Mutating a minibinder against an SMI1/KNR4 family protein

The target was an SMI1/KNR4 family protein from Alteromonadales.

Target sequence: MDAETLSSYELLSDLCKQGIIGWPIDFELSSLSEVAADEELSSWGLIANWKTENDKFIKFGQDGSGSSYLLWQYAEDFPPAVVFLGSEGETYNVAPTLSFYMRYLASGCDFGYGEWFEPEPELDPDAIDRNLLSSKISTVLPQITEHANELNQKSLMAIPSFESWVKSKT

Starting binder sequence: SYLAMMTKASTVEEIEKVAEEFRQEVKKMSIEEIKAEIKELSAQAKATGDPYEELYIYIMRGVALQELQAAEAQ

Predicted starting complex, target first:
């Protein structure tokens, strides 16, 4: 795994452990696991020979429905993209890199139902502090300030289609 | 340059139009020219300190990779 992606995962892990990233963002961190990603792709019956030397998947998280956040190394020497494998077989592109995934969260957006969206402020005192989250990420990663619609379109343009890849393997 | 055009674009629709113009130029390239373009775009993404430029470079690289994969599948 490239240094940028590993560094981004370490930051994500630190912020999750500190509770800076947490509810109501629908994301639970997991250990990096290629085996878990392989099991998820196989359990959905996607294909028998999807494992090629150019494609590699690593699970790094999940949502409350049991859907998986995966790093997709779609080409050698490219940092992996973030993709989503839904519990019902949904296949979504999420972000061009793990670094951008974190920067999209820092911009005040959440990922859900196949897209980035701008959530209403959560008034429950148990909710995370989105300003603190943005501040912590911005000390390490260059800030990006875009609306959710722009993030969705740019993620679609910047990485190969995960949906098409899955279909080509089934 | 296509990067300069993306930087000046004011809407996502304008960025998409620039990306499609770039795609048409990539379709004219040989496989080796596309590989060289991808390598150059990867170097530019590492060199820029501007996250908006980085994202635009990734969009261009994504287009070039799609066309490379299509050309190699023929």
């Amino acid at each position: 795994m490239d240094a940028e992606t590993l560094s981004s995962y370490e930051l994500l892990s630190d912020l999750c452990k500190q509770g800076i990233i947490g509810w109501p963002i629908d994301f639970e961190l997991s250990s990096l696991s290629e085996v878990a990603a392989d099991e998820e792709l196989s359990s959905w019956g996607l294909i028998a020979n999807w494992k090629t030397e150019n494609d590699k998947f690593i699970k790094f998280g999940q949502d409350g429905s049991g859907s998986s956040y995966l790093l997709w190394q779609y080409a050698e020497d490219f940092p992996p993209a973030v993709v989503f494998l839904g519990s019902e077989g949904e296949t979504y592109n999420v972000a061009p890199t793990l670094s951008f995934y974190m920067r999209y969260l820092a911009s005040g957006c959440d990922f859900g139902y196949g897209e980035w969206f701008e959530p209403e402020p959560e008034l429950d005192p148990d909710a995370i502090d989105r300003n603190l989250l943005s501040s912590k990420i911005s000390t390490v990663l260059p800030q990006i300030t875009e609306h959710a619609n722009e993030l969705n379109q740019k993620s679609l343009m910047a990485i190969p289609s995960f949906e098409s890849w899955v279909k080509s393997k089934t | 340059s296509y990067l300069a055009m993306m930087t000046k674009a004011s809407t996502v629709e304008e960025i998409e139009k620039v990306a499609e113009e770039f795609r048409q130029e990539v379709k004219k390239m040989s496989i080796e020219e596309i590989k060289a373009e991808i390598k150059e775009l990867s170097a530019q993404a590492k060199a820029t300190g501007d996250p908006y430029e980085e994202l635009y470079i990734y969009i261009m690289r994504g287009v070039a990779l799609q066309e490379l994969q299509a050309a190699e599948a023929q």

Nothing here was measured in an experiment; all structures and binding effects are computational predictions.

Trial 1 introduced Y52E in helix 4 of the starting binder, the first template. Tyr52 lay against the target's loop residues Ile144 and Glu146 and hydrogen-bonded to Thr145 between them. Predicted affinity decreased, and the template was kept. The mutant could not be placed reliably on the target, but a plausible explanation is that glutamate removed an aromatic surface while bringing negative charge toward an acidic neighbour.

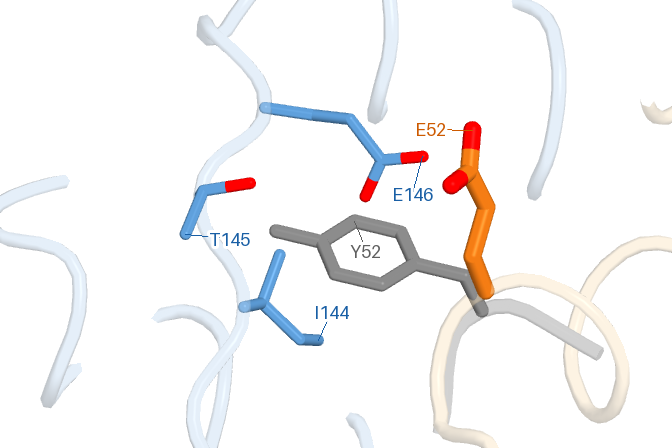
Y52E is shown beside target Ile144, Thr145 and Glu146, with the old side chain in gray, the new one in orange and the target's residues in blue. The close-ups each come from a single predicted structure, whose polar contacts are dashed; the text goes by what most predictions agree on, which may be fewer bonds.

Trial 2 tested I15G in helix 2, where the binder's Ile15 only grazed target Lys154 and Met157. The mutation was predicted to be deleterious and was dropped. Gly15 remained marginally in contact with Met157, and binder Leu65 gained a contact with target Ala75. So little direct contact was lost that the cost may have come from within the binder, since glycine tends to destabilize helices.

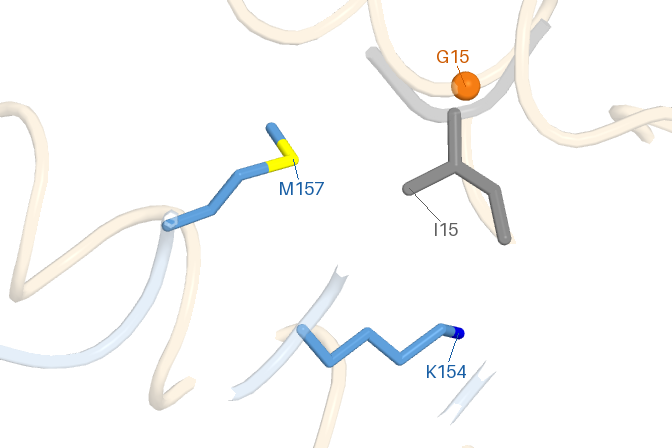
I15G is shown with target Lys154 and Met157.

In trial 3, I38V shortened a helix 3 side chain that rested on Phe78 in a target loop. This variant was predicted to bind more weakly and was not kept. Its position on the target was uncertain. Valine is only one carbon smaller than isoleucine, so the full reach of Ile38 may have been needed to meet the aromatic ring.

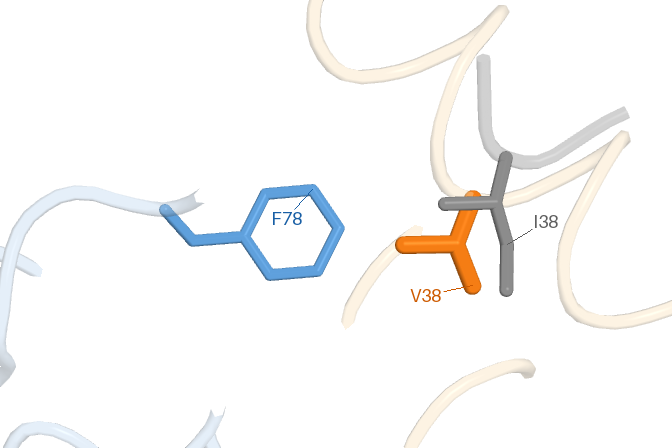
I38V is shown next to target Phe78.

Trial 4 returned to the binder's Tyr52 with Y52D, replacing the side chain that engaged target Ile144, Thr145 and Glu146. The change was expected to hurt binding, so the template stood. Asp52 made none of the tyrosine's contacts and sat near the similarly charged Glu146, while binder Ile59 lost touch with target Ala158. The missing packing and hydrogen bonds probably mattered, with repulsion perhaps adding to the cost.

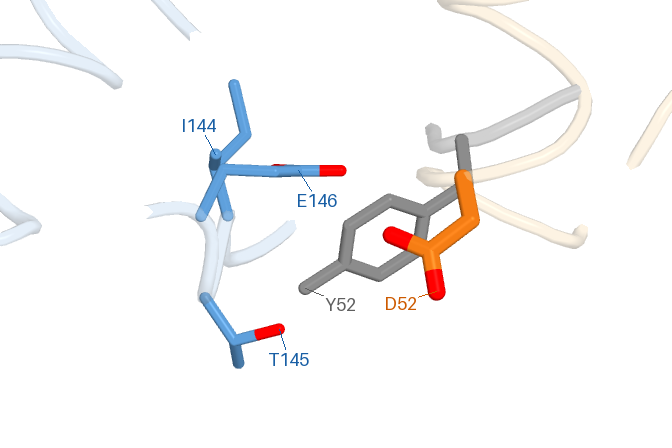
Y52D is shown with target Ile144, Thr145 and Glu146.

Trial 5 made E16V in helix 2, at a glutamate that lay against target Met157. Predicted affinity fell, and the mutation was discarded. No dependable bound structure emerged to explain why. Although valine might seem a natural partner for methionine, it branches close to the backbone and is a relatively poor helix former, which may have made it unsuitable here.

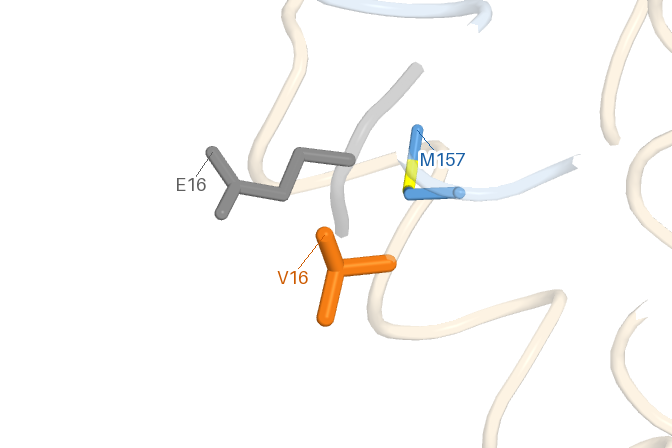
E16V is shown beside target Met157.

In trial 6, A19L enlarged a helix 2 residue that just brushed the same target methionine. The variant was predicted to bind more weakly, leaving the template unchanged. Leu19 made no more than a glancing contact with Met157 either. The extra bulk thus added no real packing, and the contacts did not explain the decline.

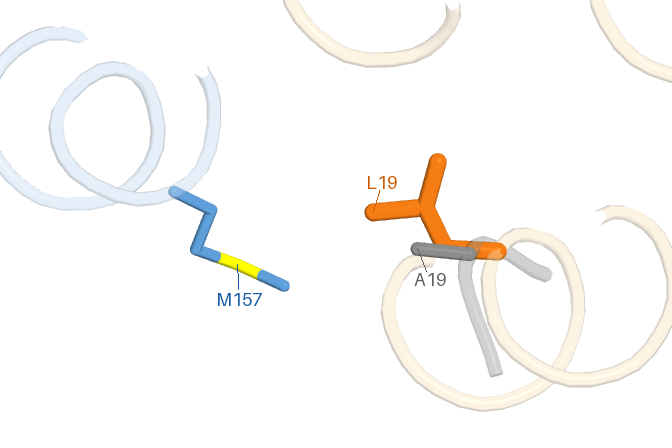
A19L is shown beside target Met157.

Trial 7 introduced G62N in helix 4, where Gly62 had only faint contact with target Met157 and Ala158. Predicted affinity increased greatly, and this variant became the template. Asn62 hydrogen-bonded to the backbone of target Met157 and Ile159 and fitted against Ala158 and Ile159. Here a target helix gives way to a loop, an arrangement that often leaves backbone groups without partners. An asparagine amide can both donate and accept hydrogen bonds, and it probably satisfied those groups while filling space that glycine had left empty.

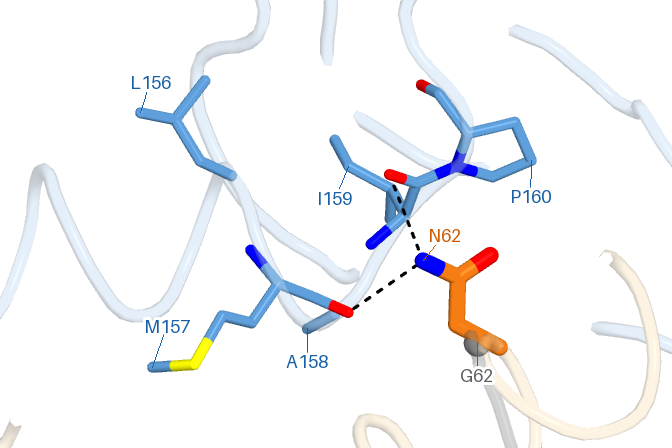
G62N is shown with the target segment from Leu156 to Pro160.

Trial 8 tested Y52N on the template that now carried Asn62. Binder Tyr52 still touched target Ile144 and Glu146 and bonded to the backbone of Thr145. The mutation was predicted to be deleterious and was set aside. Asn52 retained only a slight contact with Glu146. Because a neutral replacement had now fared poorly alongside two acidic ones, loss of the tyrosine itself was a better common explanation than charge repulsion.

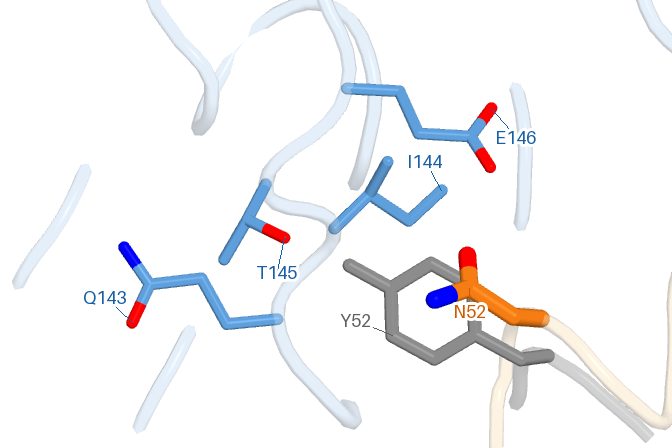
Y52N is shown with the target loop from Gln143 to Glu146.

Trial 9 made the pair E16Q/R61M. Binder Glu16 in helix 2 touched target Met157, and binder Arg61 in helix 4 touched target Phe78. The double mutant was predicted to bind more tightly, and both mutations joined G62N in the template. Gln16 and Met61 kept the same partners, but new contacts appeared elsewhere. Binder Lys39 formed a salt bridge with target Asp77, binder Ser42 hydrogen-bonded to that aspartate's backbone, and binder Pro51 met target Phe100. A flexible, uncharged methionine may have suited the Phe78 ring and let helix 3 settle against the loop, although this trial alone could not divide the credit.

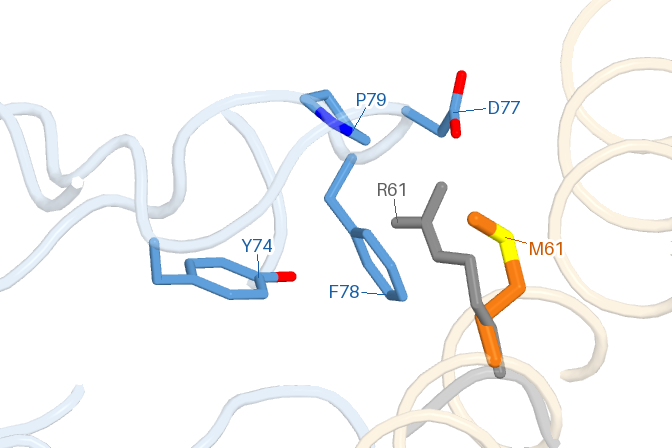
R61M is shown with target Tyr74, Asp77, Phe78 and Pro79.

In trial 10, I59E/L65V changed two helix 4 residues. Ile59 rested on target Met157 and Ala158, and Leu65 on target Tyr74, Ala75 and Phe78. Predicted affinity dropped sharply, and neither mutation was retained. The modelled complex was too uncertain to interpret. Placing a charge against a nonpolar patch could have been costly, as could shortening a side chain that reached two aromatic rings, but the effects were not separable.

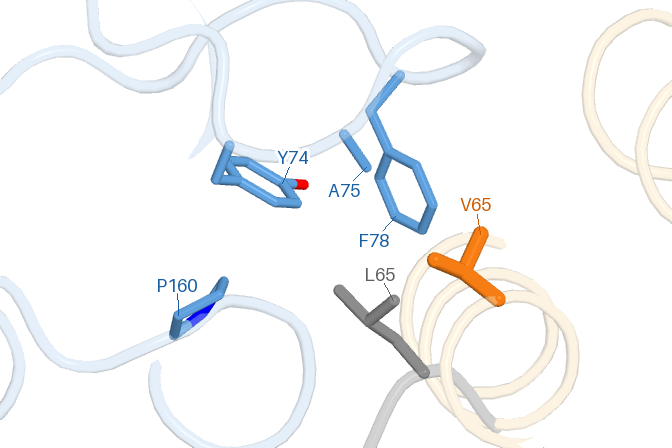
L65V is shown with target Tyr74, Ala75, Phe78 and Pro160.

Trial 11 made I15V in helix 2, where Ile15 in the current template sat against target Met157. The mutation was predicted to be neutral, so isoleucine stayed. Val15 preserved the methionine contact, and binder Tyr56 gained a hydrogen bond to target Lys154 without evident benefit. Taken with the earlier glycine variant, this suggested that position 15 could accept a smaller nonpolar side chain more readily than the loss of its side chain altogether.

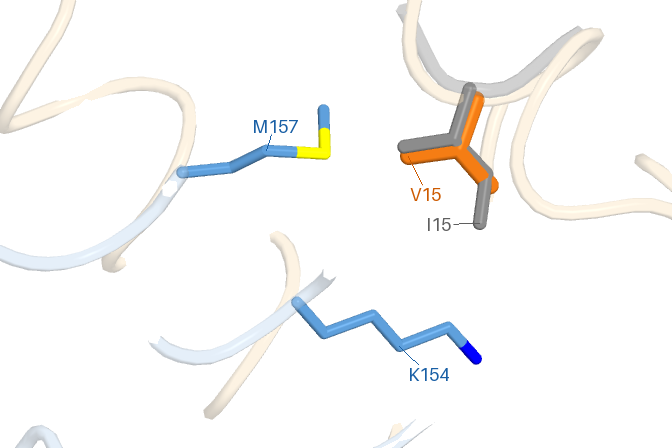
I15V is shown with target Lys154 and Met157.

Trial 12 applied M61R, restoring arginine where the binder's Met61 touched target Phe78 while leaving Gln16 in place. The reversal was expected to hurt, and the template kept methionine. Arg61 still reached Phe78, and binder Val12 gained contact with target Glu150. However, binder Lys39 and Ser42 lost their links to target Asp77, and binder Pro51 parted from target Phe100. These were the very contacts gained in trial 9. This isolated a predicted benefit of Met61, which probably acted through the seating of the surrounding interface.

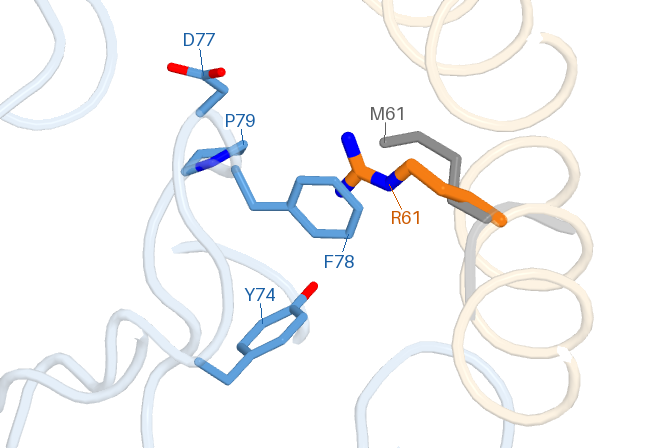
M61R is shown with target Tyr74, Asp77, Phe78 and Pro79.

Trial 13 introduced I38K/P51Q. Binder Ile38 in helix 3 contacted target Phe78, while binder Pro51 in helix 4 nestled among target Phe100, Arg103 and Pro142. This variant was predicted to bind far more weakly and was dropped. It had no trustworthy bound arrangement. Both mutations put longer, polar side chains where nonpolar ones had met aromatic rings, so either or both might have spoiled the fit.

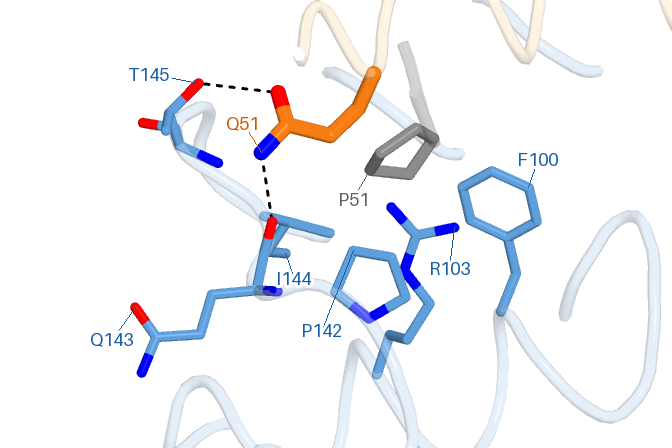
P51Q is shown with target Phe100, Arg103 and the loop from Pro142 to Thr145.

In trial 14, E54Y/Y58F altered successive turns of helix 4. Glu54 touched target Phe100 and lay near the negative charge of target Glu4, while Tyr58 lay against target Pro79, Thr97 and Phe100. The pair was predicted to be strongly deleterious, and the template remained as it was. Tyr54 hydrogen-bonded to Glu4 and touched both it and Phe100, but Phe58 no longer reached Phe100. Binder Pro51 also lost that ring, binder Ser42 lost its bond to target Asp77, and binder Asn62 switched a backbone bond from target Met157 to Ala158. Relieving an apparent repulsion may have been outweighed by a wider shift in fit, though neither mutation could be blamed alone.

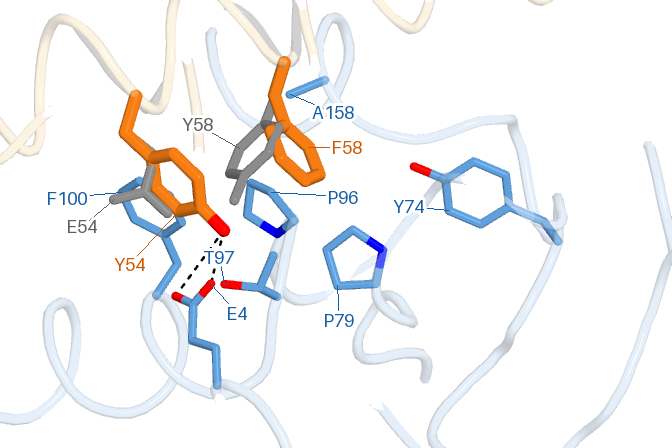
E54Y/Y58F is shown with nearby target residues, including Glu4, Pro79, Thr97 and Phe100.

Trial 15 trimmed two binder side chains with Q16A/Y56A. Gln16 in helix 2 rested on target Met157, and Tyr56 in helix 4 skimmed target Lys154. Predicted affinity was essentially unchanged, and the mutations were not adopted. Ala16 scarcely reached Met157, Ala56 had no consistent partner, and binder Pro51 lost contact with target Phe100 and Arg103. Neither trimmed side chain appeared essential, unless opposing effects cancelled. Alanine favors helices, which might explain why it was tolerated at position 16 when valine had not been.

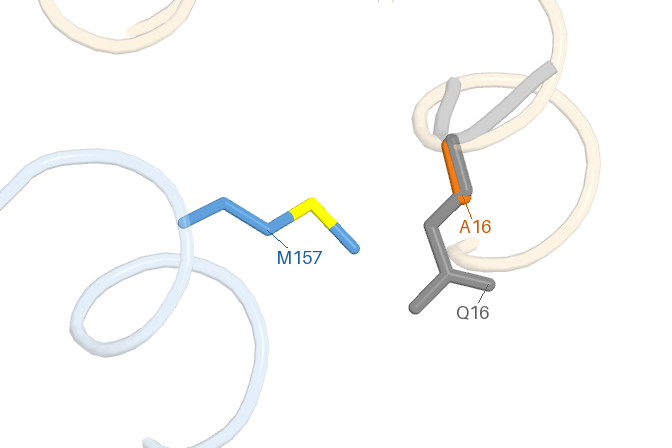
Q16A is shown beside target Met157.

Trial 16 exchanged aromatic residues in helix 4 through Y52F/Y58W. Tyr52 engaged target Ile144, Glu146 and the Thr145 backbone, and Tyr58 covered target Pro79, Thr97 and Phe100. Together the mutations were expected to hurt binding severely, so both tyrosines stayed. Phe52 touched Thr145 and Glu146 but, lacking a hydroxyl, made no hydrogen bond. Trp58 spread farther, onto target Phe78 and Pro96, while binder Lys39 and Ser42 lost their hold on target Asp77. The missing hydroxyl, crowding by the larger ring, or both could have been responsible. Touching more of the target did not ensure higher predicted affinity.

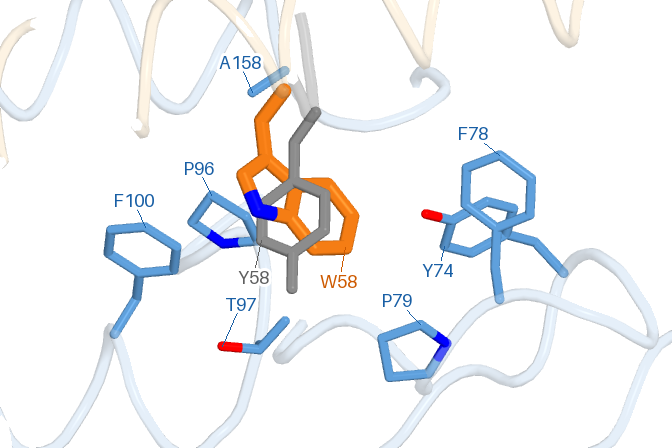
Y58W is shown among target residues including Phe78, Pro79, Pro96, Thr97 and Phe100.

Trial 17 tested S42D/I59F. Binder Ser42 in helix 3 hydrogen-bonded to the backbone of target Asp77, and binder Ile59 in helix 4 contacted target Met157 and Ala158. A large decrease in predicted affinity followed, and the pair was discarded. Asp42 hardly met Asp77, and the salt bridge from binder Lys39 disappeared. Phe59 kept Met157 but lost Ala158, while the hydrogen bonds of binder Asn62 rearranged. An acid beside Asp77 and a bulky ring near Asn62 were both plausible causes, and the trial could not distinguish them.

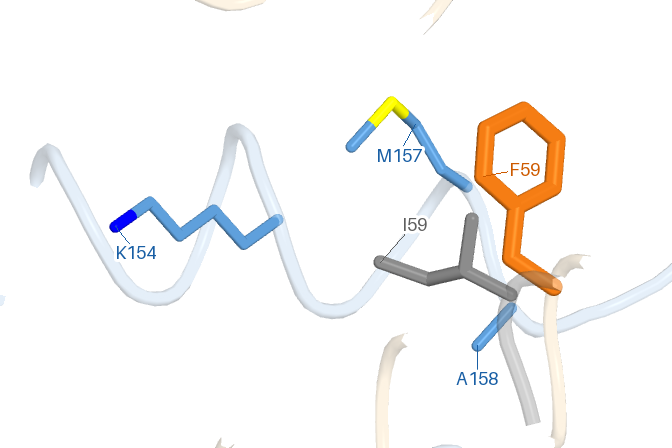
I59F is shown with target Lys154, Met157 and Ala158.

In trial 18, Q69L replaced a helix 4 glutamine that had no persistent contact with the target. The mutation was predicted to be neutral and was not carried forward. Leu69 found no lasting partner either, probably because the position lay outside the interface.

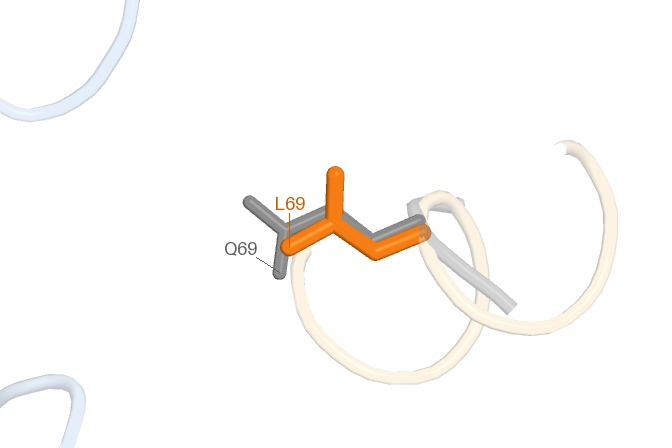
Q69L is shown on the binder, with no target residue near enough to be drawn.

The best design overall was the template established in trial 9, carrying E16Q/R61M/G62N. It was predicted to bind far more tightly than the starting binder, and its interface was modelled with confidence.

Final binder sequence: SYLAMMTKASTVEEIQKVAEEFRQEVKKMSIEEIKAEIKELSAQAKATGDPYEELYIYIMMNVALQELQAAEAQ

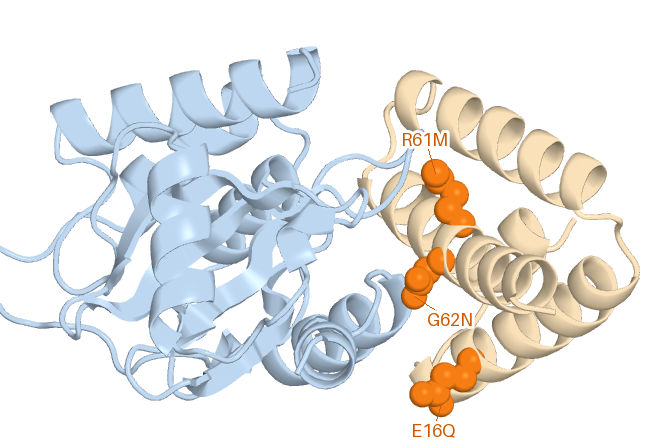
The whole final complex is shown with the target in pale blue, the binder in pale orange and the side chains changed by E16Q/R61M/G62N as orange spheres.

Against this target, the predictions favored an interface carried mainly by binder helix 4. The clearest preferences were for asparagine at position 62, bonding to the target backbone at Met157 and Ile159, and for methionine over arginine at position 61, beside target Phe78. Tyrosine was favored at position 52 for the target's Ile144 to Glu146 loop, as was isoleucine at position 38 in helix 3 for Phe78. On the less direct evidence of paired mutations, the predictions also favored keeping binder Pro51, Glu54 and Tyr58 around target Phe100, the aliphatic Ile59 and Leu65 on their nonpolar patches, and Ser42, which joined Lys39 in holding target Asp77.

The predictions tolerated valine at binder position 15, alanines at 16 and 56 together, and leucine at 69. They argued against small polar or acidic residues at 52, glycine at 15, valine at 16 or 38, and leucine at 19. They also disfavored the combinations that brought new charge or larger rings into positions already fitted against the target.